The target is a bacterial 2Fe-2S ferredoxin: MDALSTCIETLGLNKIQRHVFICADQTQPKCCDKATSLDAWAYLKRRLKELQLDIPTATNPAPIFRTKANCLRVCQQGPILVVYPDGVWYHSAVPQVIERIIQDHLIGNQIVQDYAFLVHPLSGLSAVAPPETSPPSDS

The starting binder is a nanobody (VHH): QVQLQESGGGLVQAGGSLRLSCKASGISVSSVMNTWYRQAPGKERELVALISASGKIITVDSVKGRFTISRDNVQNTVYLEMNNLKPEDTAVYYCNAWDDDTDADYWGQGTQVTVSS

The two are predicted to dock like this:
Amino acid sequence: MDALSTCIETLGLNKIQRHVFICADQTQPKCCDKATSLDAWAYLKRRLKELQLDIPTATNPAPIFRTKANCLRVCQQGPILVVYPDGVWYHSAVPQVIERIIQDHLIGNQIVQDYAFLVHPLSGLSAVAPPETSPPSDS
Amino acid sequence: QVQLQESGGGLVQAGGSLRLSCKASGISVSSVMNTWYRQAPGKERELVALISASGKIITVDSVKGRFTISRDNVQNTVYLEMNNLKPEDTAVYYCNAWDDDTDADYWGQGTQVTVSS
């Protein structure tokens, strides 16, 4: 088993059902100051780890992945946090709000309405098609 | 080496108060996330309150309004002020420091809190 296959198994990359992105460690801290955003990122990581939500387990095989992004292009009312594929965008995602997002949304499947400013689920894409034996178009 | 030393536990009557202290050495409490946990016999360890490196506080609903976490950066100490104690608060209380840059966990030895009815 090569190193990438080991990462897939260890992290559960092929089992992810949700991925959380948070604007943190910004090159230009337009949405909020960098210390605030790094604090939120640390809280998100710690709490997902404590709840055993960030790795696959026998009782929870679908890990929640989390990534800090230098910019999510929403440059106000940060920290900005988005949950995919749900497509729920949250503003003001400080630790208190992240805890509600974890408990109510990520665990309880209920959007934290007070802090959600957009709900646009990613769904039903047919952009990736399997290979076909159809003739190529005239080229 | 990093060490955390809890103190301030003991036996207290229901409705009483205690103040737990967690003295840190080898690490600055202001640079890490500090958390108080508790574990009752036969139960899983549970979060009680935390204070983030930037000073944001989270307190769980079951103790909100009764327990207050705080931090003294000069004394390098984290506190848990516990008021209106109930028998269900009986547990060993642990302080934790977590450095997210290194993913290093540091734990104290625990201090027993016993609330008599």

The site is mostly helical. One target stretch runs from Ala35 to Glu50, with Ala42 and Tyr43 lying between acidic Asp39 and a basic cluster of Lys45, Arg46, Arg47 and Lys49. A second supplies Val94, Pro95, Gln96 and Glu99. The nanobody starts with CDR2 over Asp39, Tyr43 and Pro95, and CDR3 over Ala42 and much of the basic cluster.

Numbering is sequential along each chain and follows no antibody scheme. All structures and effects here come from comparing computed models, and none is measured. Each round changes the best design so far, called the parent.

Round 1 makes D100E in CDR3, and predicted binding is essentially unchanged. Like the aspartate, Glu100 rests on target Ala42 and forms a salt bridge with Lys45. The longer side chain also packs against that lysine, to no clear benefit, so Asp100 stays.

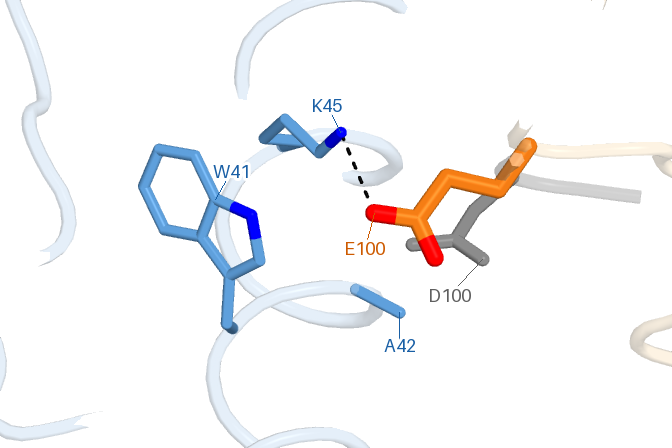
D100E beside target Trp41, Ala42 and Lys45, with the old side chain gray, the new one orange and target residues blue. Only one of the repeated predictions is pictured each time, with dashes for its possible hydrogen bonds; the description keeps to bonds found in a majority of the models.

Round 2 tries D103N, also in CDR3, with no appreciable effect on predicted affinity. A salt bridge to target Lys49 gives way to a hydrogen bond to Lys45, suggesting that a neutral polar group can serve among these lysines. The parent is retained.

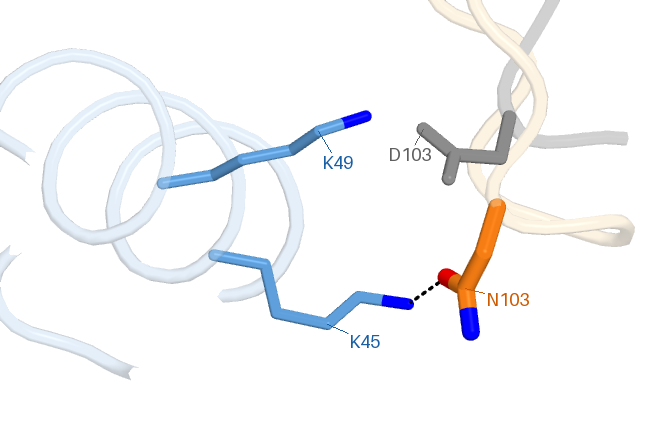
D103N with target Lys45 and Lys49.

In round 3, I58D in CDR2 is expected to reduce affinity and is dropped. Binder Ile58 lies against target Tyr43, Pro95 and Gln96. The variant cannot be placed reliably, but a carboxylate is plausibly a poor partner for the tyrosine and proline rings, where it would shed water for little return.

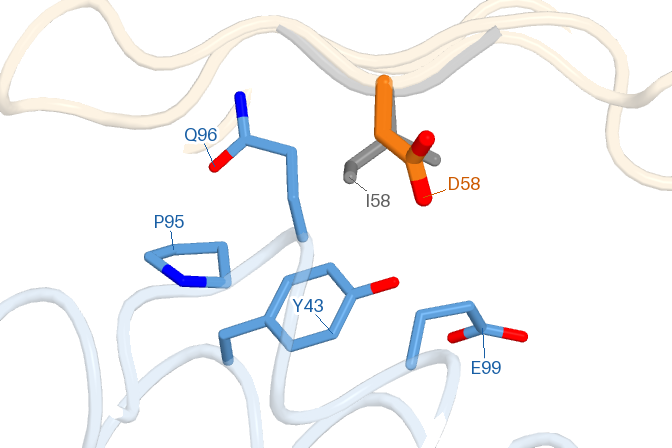
I58D laid onto the earlier design's pose, near target Tyr43, Pro95, Gln96 and Glu99.

Round 4 introduces N96E in CDR3. Predicted binding is greatly reduced, so Asn96 stays. That asparagine hydrogen-bonds to target Arg46, which makes an acid look attractive. With no trustworthy model of the variant complex, the cause is uncertain: glutamate may be too long, or may crowd binder Asp105, which already pairs with the arginine.

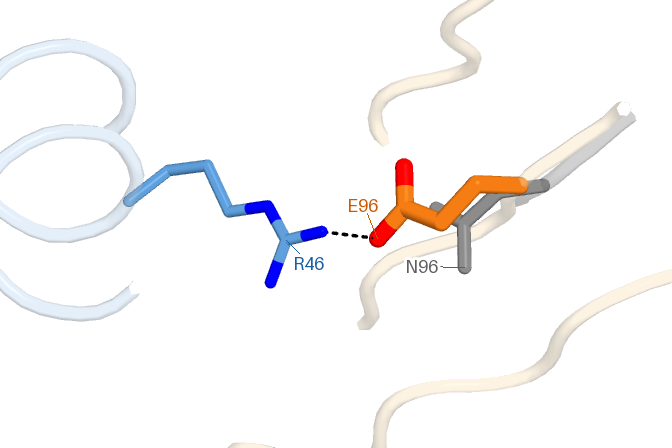
N96E with target Arg46.

Round 5, S52G in CDR2, is expected to hurt and is discarded. Binder Ser52 joins Ala53 and Ser54 in hydrogen-bonding to target Asp39. The variant's binding geometry is uncertain, but glycine has no hydroxyl to offer and may loosen the loop.

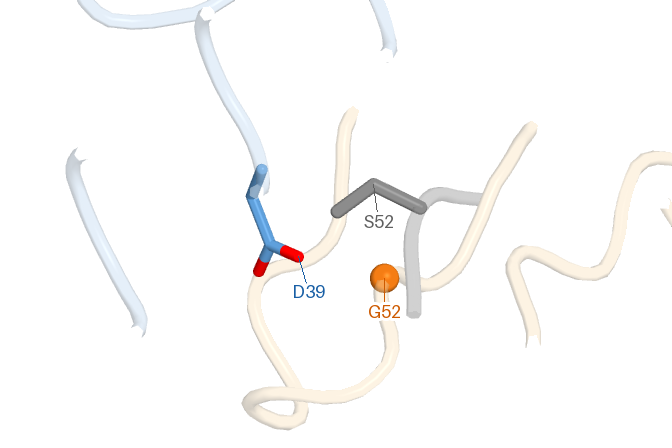
S52G with target Asp39.

Round 6 makes K56F in CDR2, and predicted binding is improved. Both side chains pack against target Pro95, while binder Trp98 gains contact with target Lys45. An uncharged residue may suit the nonpolar proline ring better than lysine does. This becomes the parent.

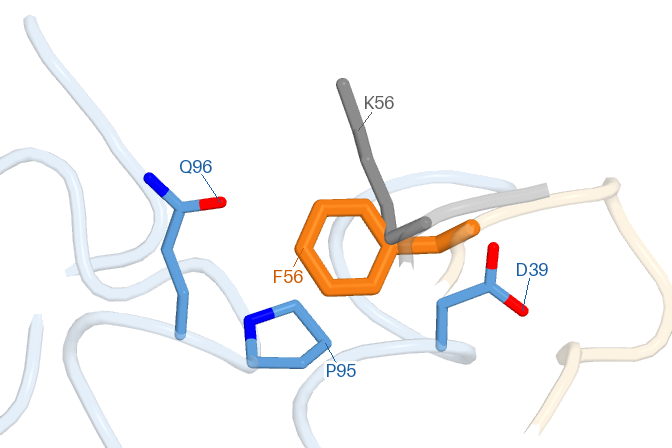
K56F near target Asp39, Pro95 and Gln96.

In round 7, S52K is expected to reduce affinity sharply and is rejected. Lysine could in principle pair with target Asp39, yet no dependable pose emerges. The likely problem is fitting a long side chain where serine makes a short-range hydrogen bond.

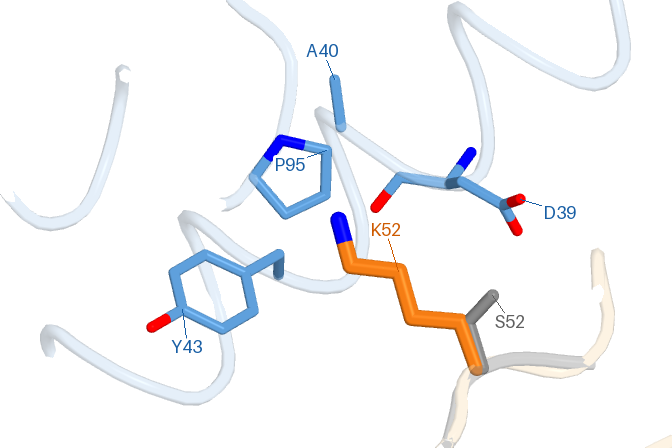
S52K laid onto the earlier design's pose, with target Asp39, Ala40, Tyr43 and Pro95.

Round 8 tries F56A, leaving predicted binding about level. Even alanine reaches target Pro95, so the gain in round 6 may owe more to removing lysine than to adding a ring. The parent keeps Phe56.

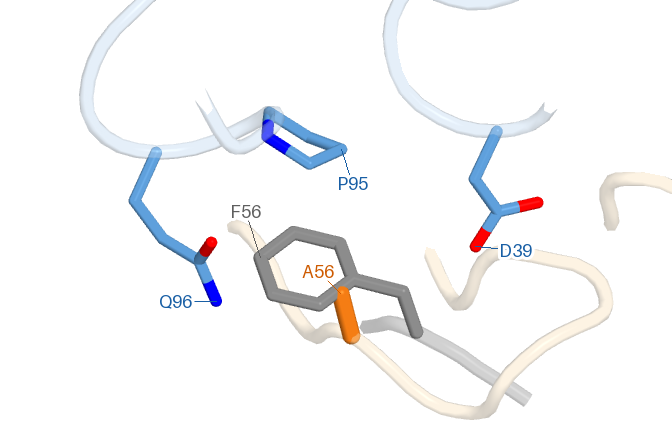
F56A near target Asp39, Pro95 and Gln96.

Round 9 brings S52T, which is expected to enhance affinity. Threonine preserves the hydrogen bond to target Asp39 and adds packing against it, and binder Phe56 now touches target Val94. Taken with glycine and lysine, this suggests that position 52 prefers a small side chain with a hydroxyl. Thr52 is carried forward.

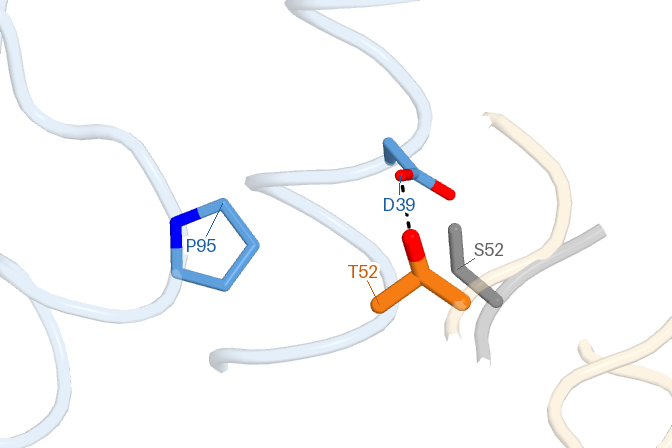
S52T with target Asp39 and Pro95.

Round 10 makes W98Y in CDR3, and predicted binding is much the same. Tyrosine covers target Ala42 and Arg46 as tryptophan does, so the smaller ring seems sufficient. New backbone hydrogen bonds from elsewhere in CDR3 to target Lys45 and Lys49 bring no net gain, and Trp98 stays.

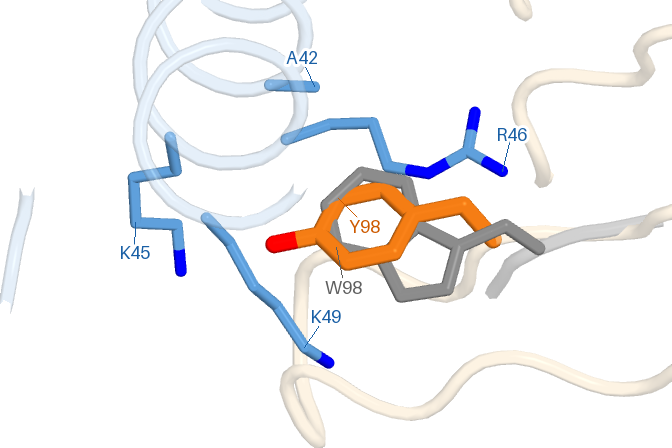
W98Y among target Ala42, Lys45, Arg46 and Lys49.

Round 11 combines S54E in CDR2 with W98F and D105W in CDR3, a set expected to hurt badly. Glu54 keeps the backbone hydrogen bond to target Asp39 but loses the side-chain one, and puts an acid beside an acid. Phe98 holds target Arg46 but lets go of Ala42. Trp105 trades the salt bridge with Arg46 for packing against Arg46 and Glu50. Any of these could contribute, and none is kept.

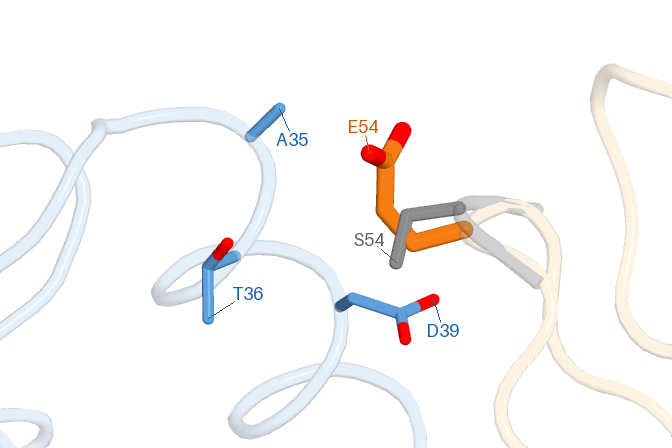
S54E with target Ala35, Thr36 and Asp39.

With I58P in round 12, predicted binding is reduced. Proline still meets target Tyr43 but no longer Gln96, and binder Phe56 loses target Val94. Its short reach and constrained backbone may both be responsible. Ile58 remains.

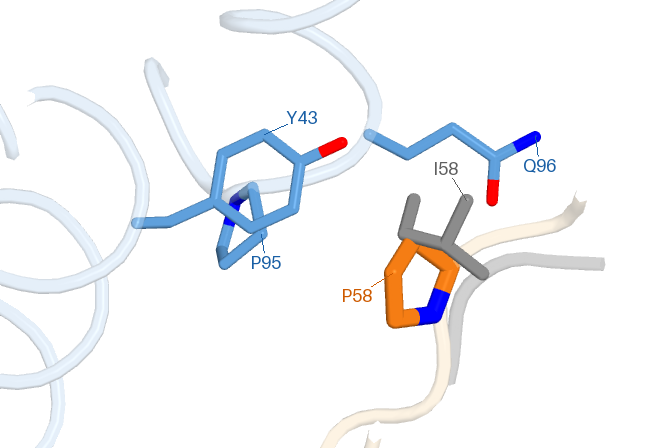
I58P near target Tyr43, Pro95 and Gln96.

Round 13 tries I58W, which is expected to make little difference. Tryptophan keeps target Tyr43 and Gln96 and extends to Glu99, while binder Asp103 loses its salt bridge to target Lys49. The position apparently tolerates bulk without rewarding it, and the parent stands.

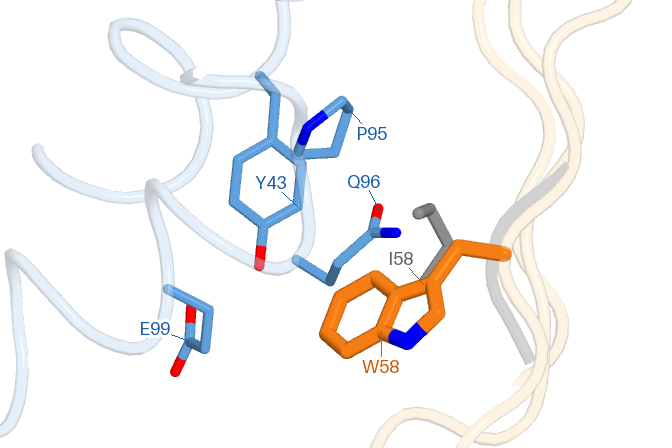
I58W with the old binder laid onto the new pose, near target Tyr43, Pro95, Gln96 and Glu99.

Round 14 reverses a charge with D100R, and this is expected to help. Asp100 pairs with target Lys45, whereas Arg100 forms a salt bridge with Asp39 and lies along Leu38 as well as Ala42. Binder Ile57 also gains a backbone hydrogen bond to target Gln96. Since glutamate made no difference here, the benefit probably comes from combining long reach with positive charge. Arg100 enters the parent.

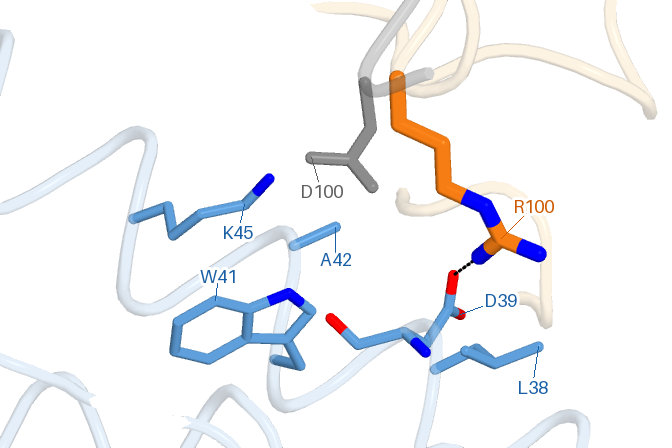
D100R among target Leu38, Asp39, Trp41, Ala42 and Lys45.

Round 15 pairs F56H with I58V, and predicted binding is improved. His56 keeps target Thr36, Val94 and Pro95 but gives up Gln96. Val58, though smaller than isoleucine, adds Pro95 and Glu99 to its contacts with Tyr43 and Gln96. Framework Leu47 of the binder gains contact with target Arg47, while the Ile57 hydrogen bond disappears. The surfaces may be settling together differently, but neither change can be credited alone. Both are kept.

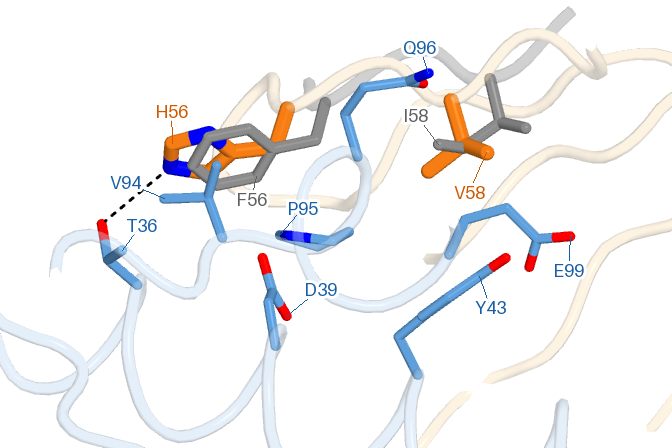
F56H and I58V with target Thr36, Asp39, Tyr43, Val94, Pro95, Gln96 and Glu99.

Round 16 makes M33F in CDR1 along with the reversions T52S and H56F. Together they are expected to enhance affinity, and all go forward. The parent's Met33 only grazes target Tyr43 and Arg46, whereas Phe33 sits against Asp39, Ala42 and Tyr43. Ser52 keeps its hold on Asp39 but loses threonine's contact with Pro95, and Phe56 touches the same residues as histidine. Better filling by Phe33 is a reasonable explanation, though no variant isolates it.

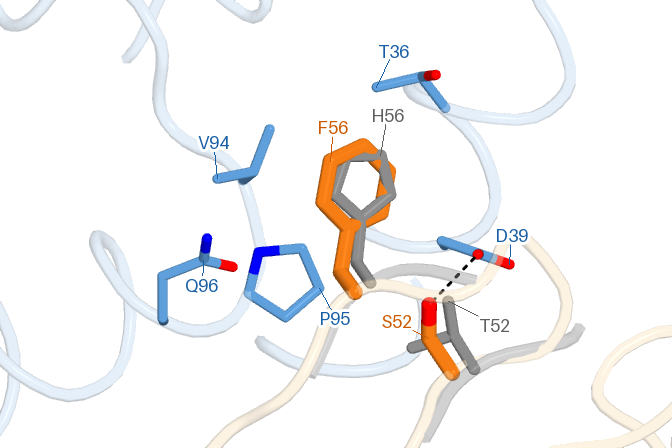
H56F and T52S with target Thr36, Asp39, Val94, Pro95 and Gln96.

Round 17 combines G55N, R100G and D105A, and predicted binding is reduced. CDR2 position 55 only brushes target Asp39 in either form. Gly100 loses the salt bridge to Asp39 and the packing against Leu38, and Ala105 loses the salt bridge to Arg46. The CDR3 losses are the likelier cause, although their shares cannot be separated. The set is dropped.

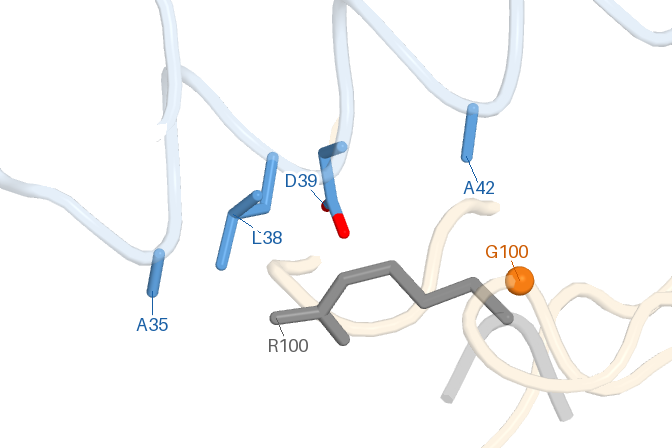
R100G near target Ala35, Leu38, Asp39 and Ala42.

In round 18, I57F with N96G leaves predicted binding about unchanged. Either side chain at CDR2 position 57 scarcely reaches target Gln96. Gly96 loses the hydrogen bond to target Arg46, but binder Tyr37 forms one, perhaps compensating. Asn96 thus looks replaceable in this setting, despite the result with glutamate. Neither change is adopted.

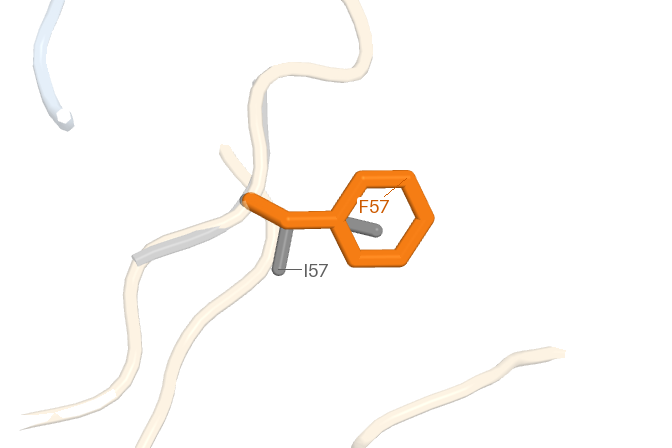
I57F, with no target residue close enough to be drawn.

The best design overall comes from round 16 and differs from the start by M33F, K56F, I58V and D100R. Its predicted binding is far better than the starting nanobody's, and its interface is modelled with confidence.

Its sequence is: QVQLQESGGGLVQAGGSLRLSCKASGISVSSVFNTWYRQAPGKERELVALISASGFIVTVDSVKGRFTISRDNVQNTVYLEMNNLKPEDTAVYYCNAWDRDTDADYWGQGTQVTVSS

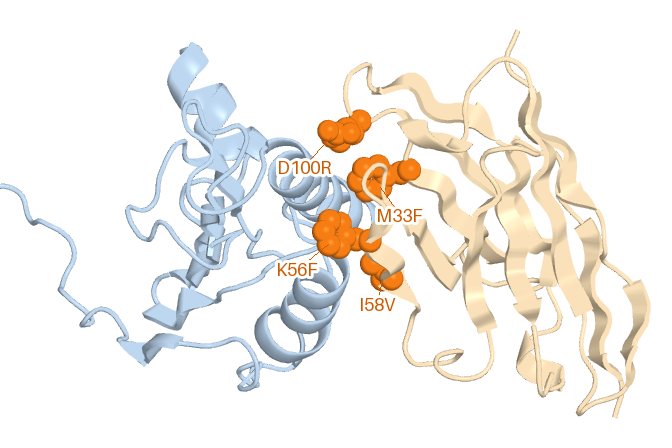
The whole final complex, with the target pale blue, the binder pale orange and side chains that differ from the start as orange spheres.

For this target, the predictions favor a binder that surrounds Asp39, using serine or threonine at 52, hydrogen bonds from Ala53 and Ser54, and arginine at 100. They favor nonpolar cover for target Ala42, Tyr43 and Pro95, supplied in the best design by Phe33, Leu50, Phe56 and Val58. Position 56 accepts uncharged residues of quite different sizes, and 58 accepts valine, isoleucine or tryptophan. At target Arg46, the favored arrangement has tryptophan or tyrosine at binder position 98 and retains Asp105, with framework Tyr37 and Leu47 meeting nearby target Glu50 and Arg47.

The predictions argue against glycine or lysine at 52, aspartate or proline at 58, and glutamate at 96. An acid at 54 and removal of the salt bridges at 100 and 105 are also suspect, though only from combined changes. An opposite charge nearby is not enough reason to add a charged residue, which appears to pay only where the side chain also fits.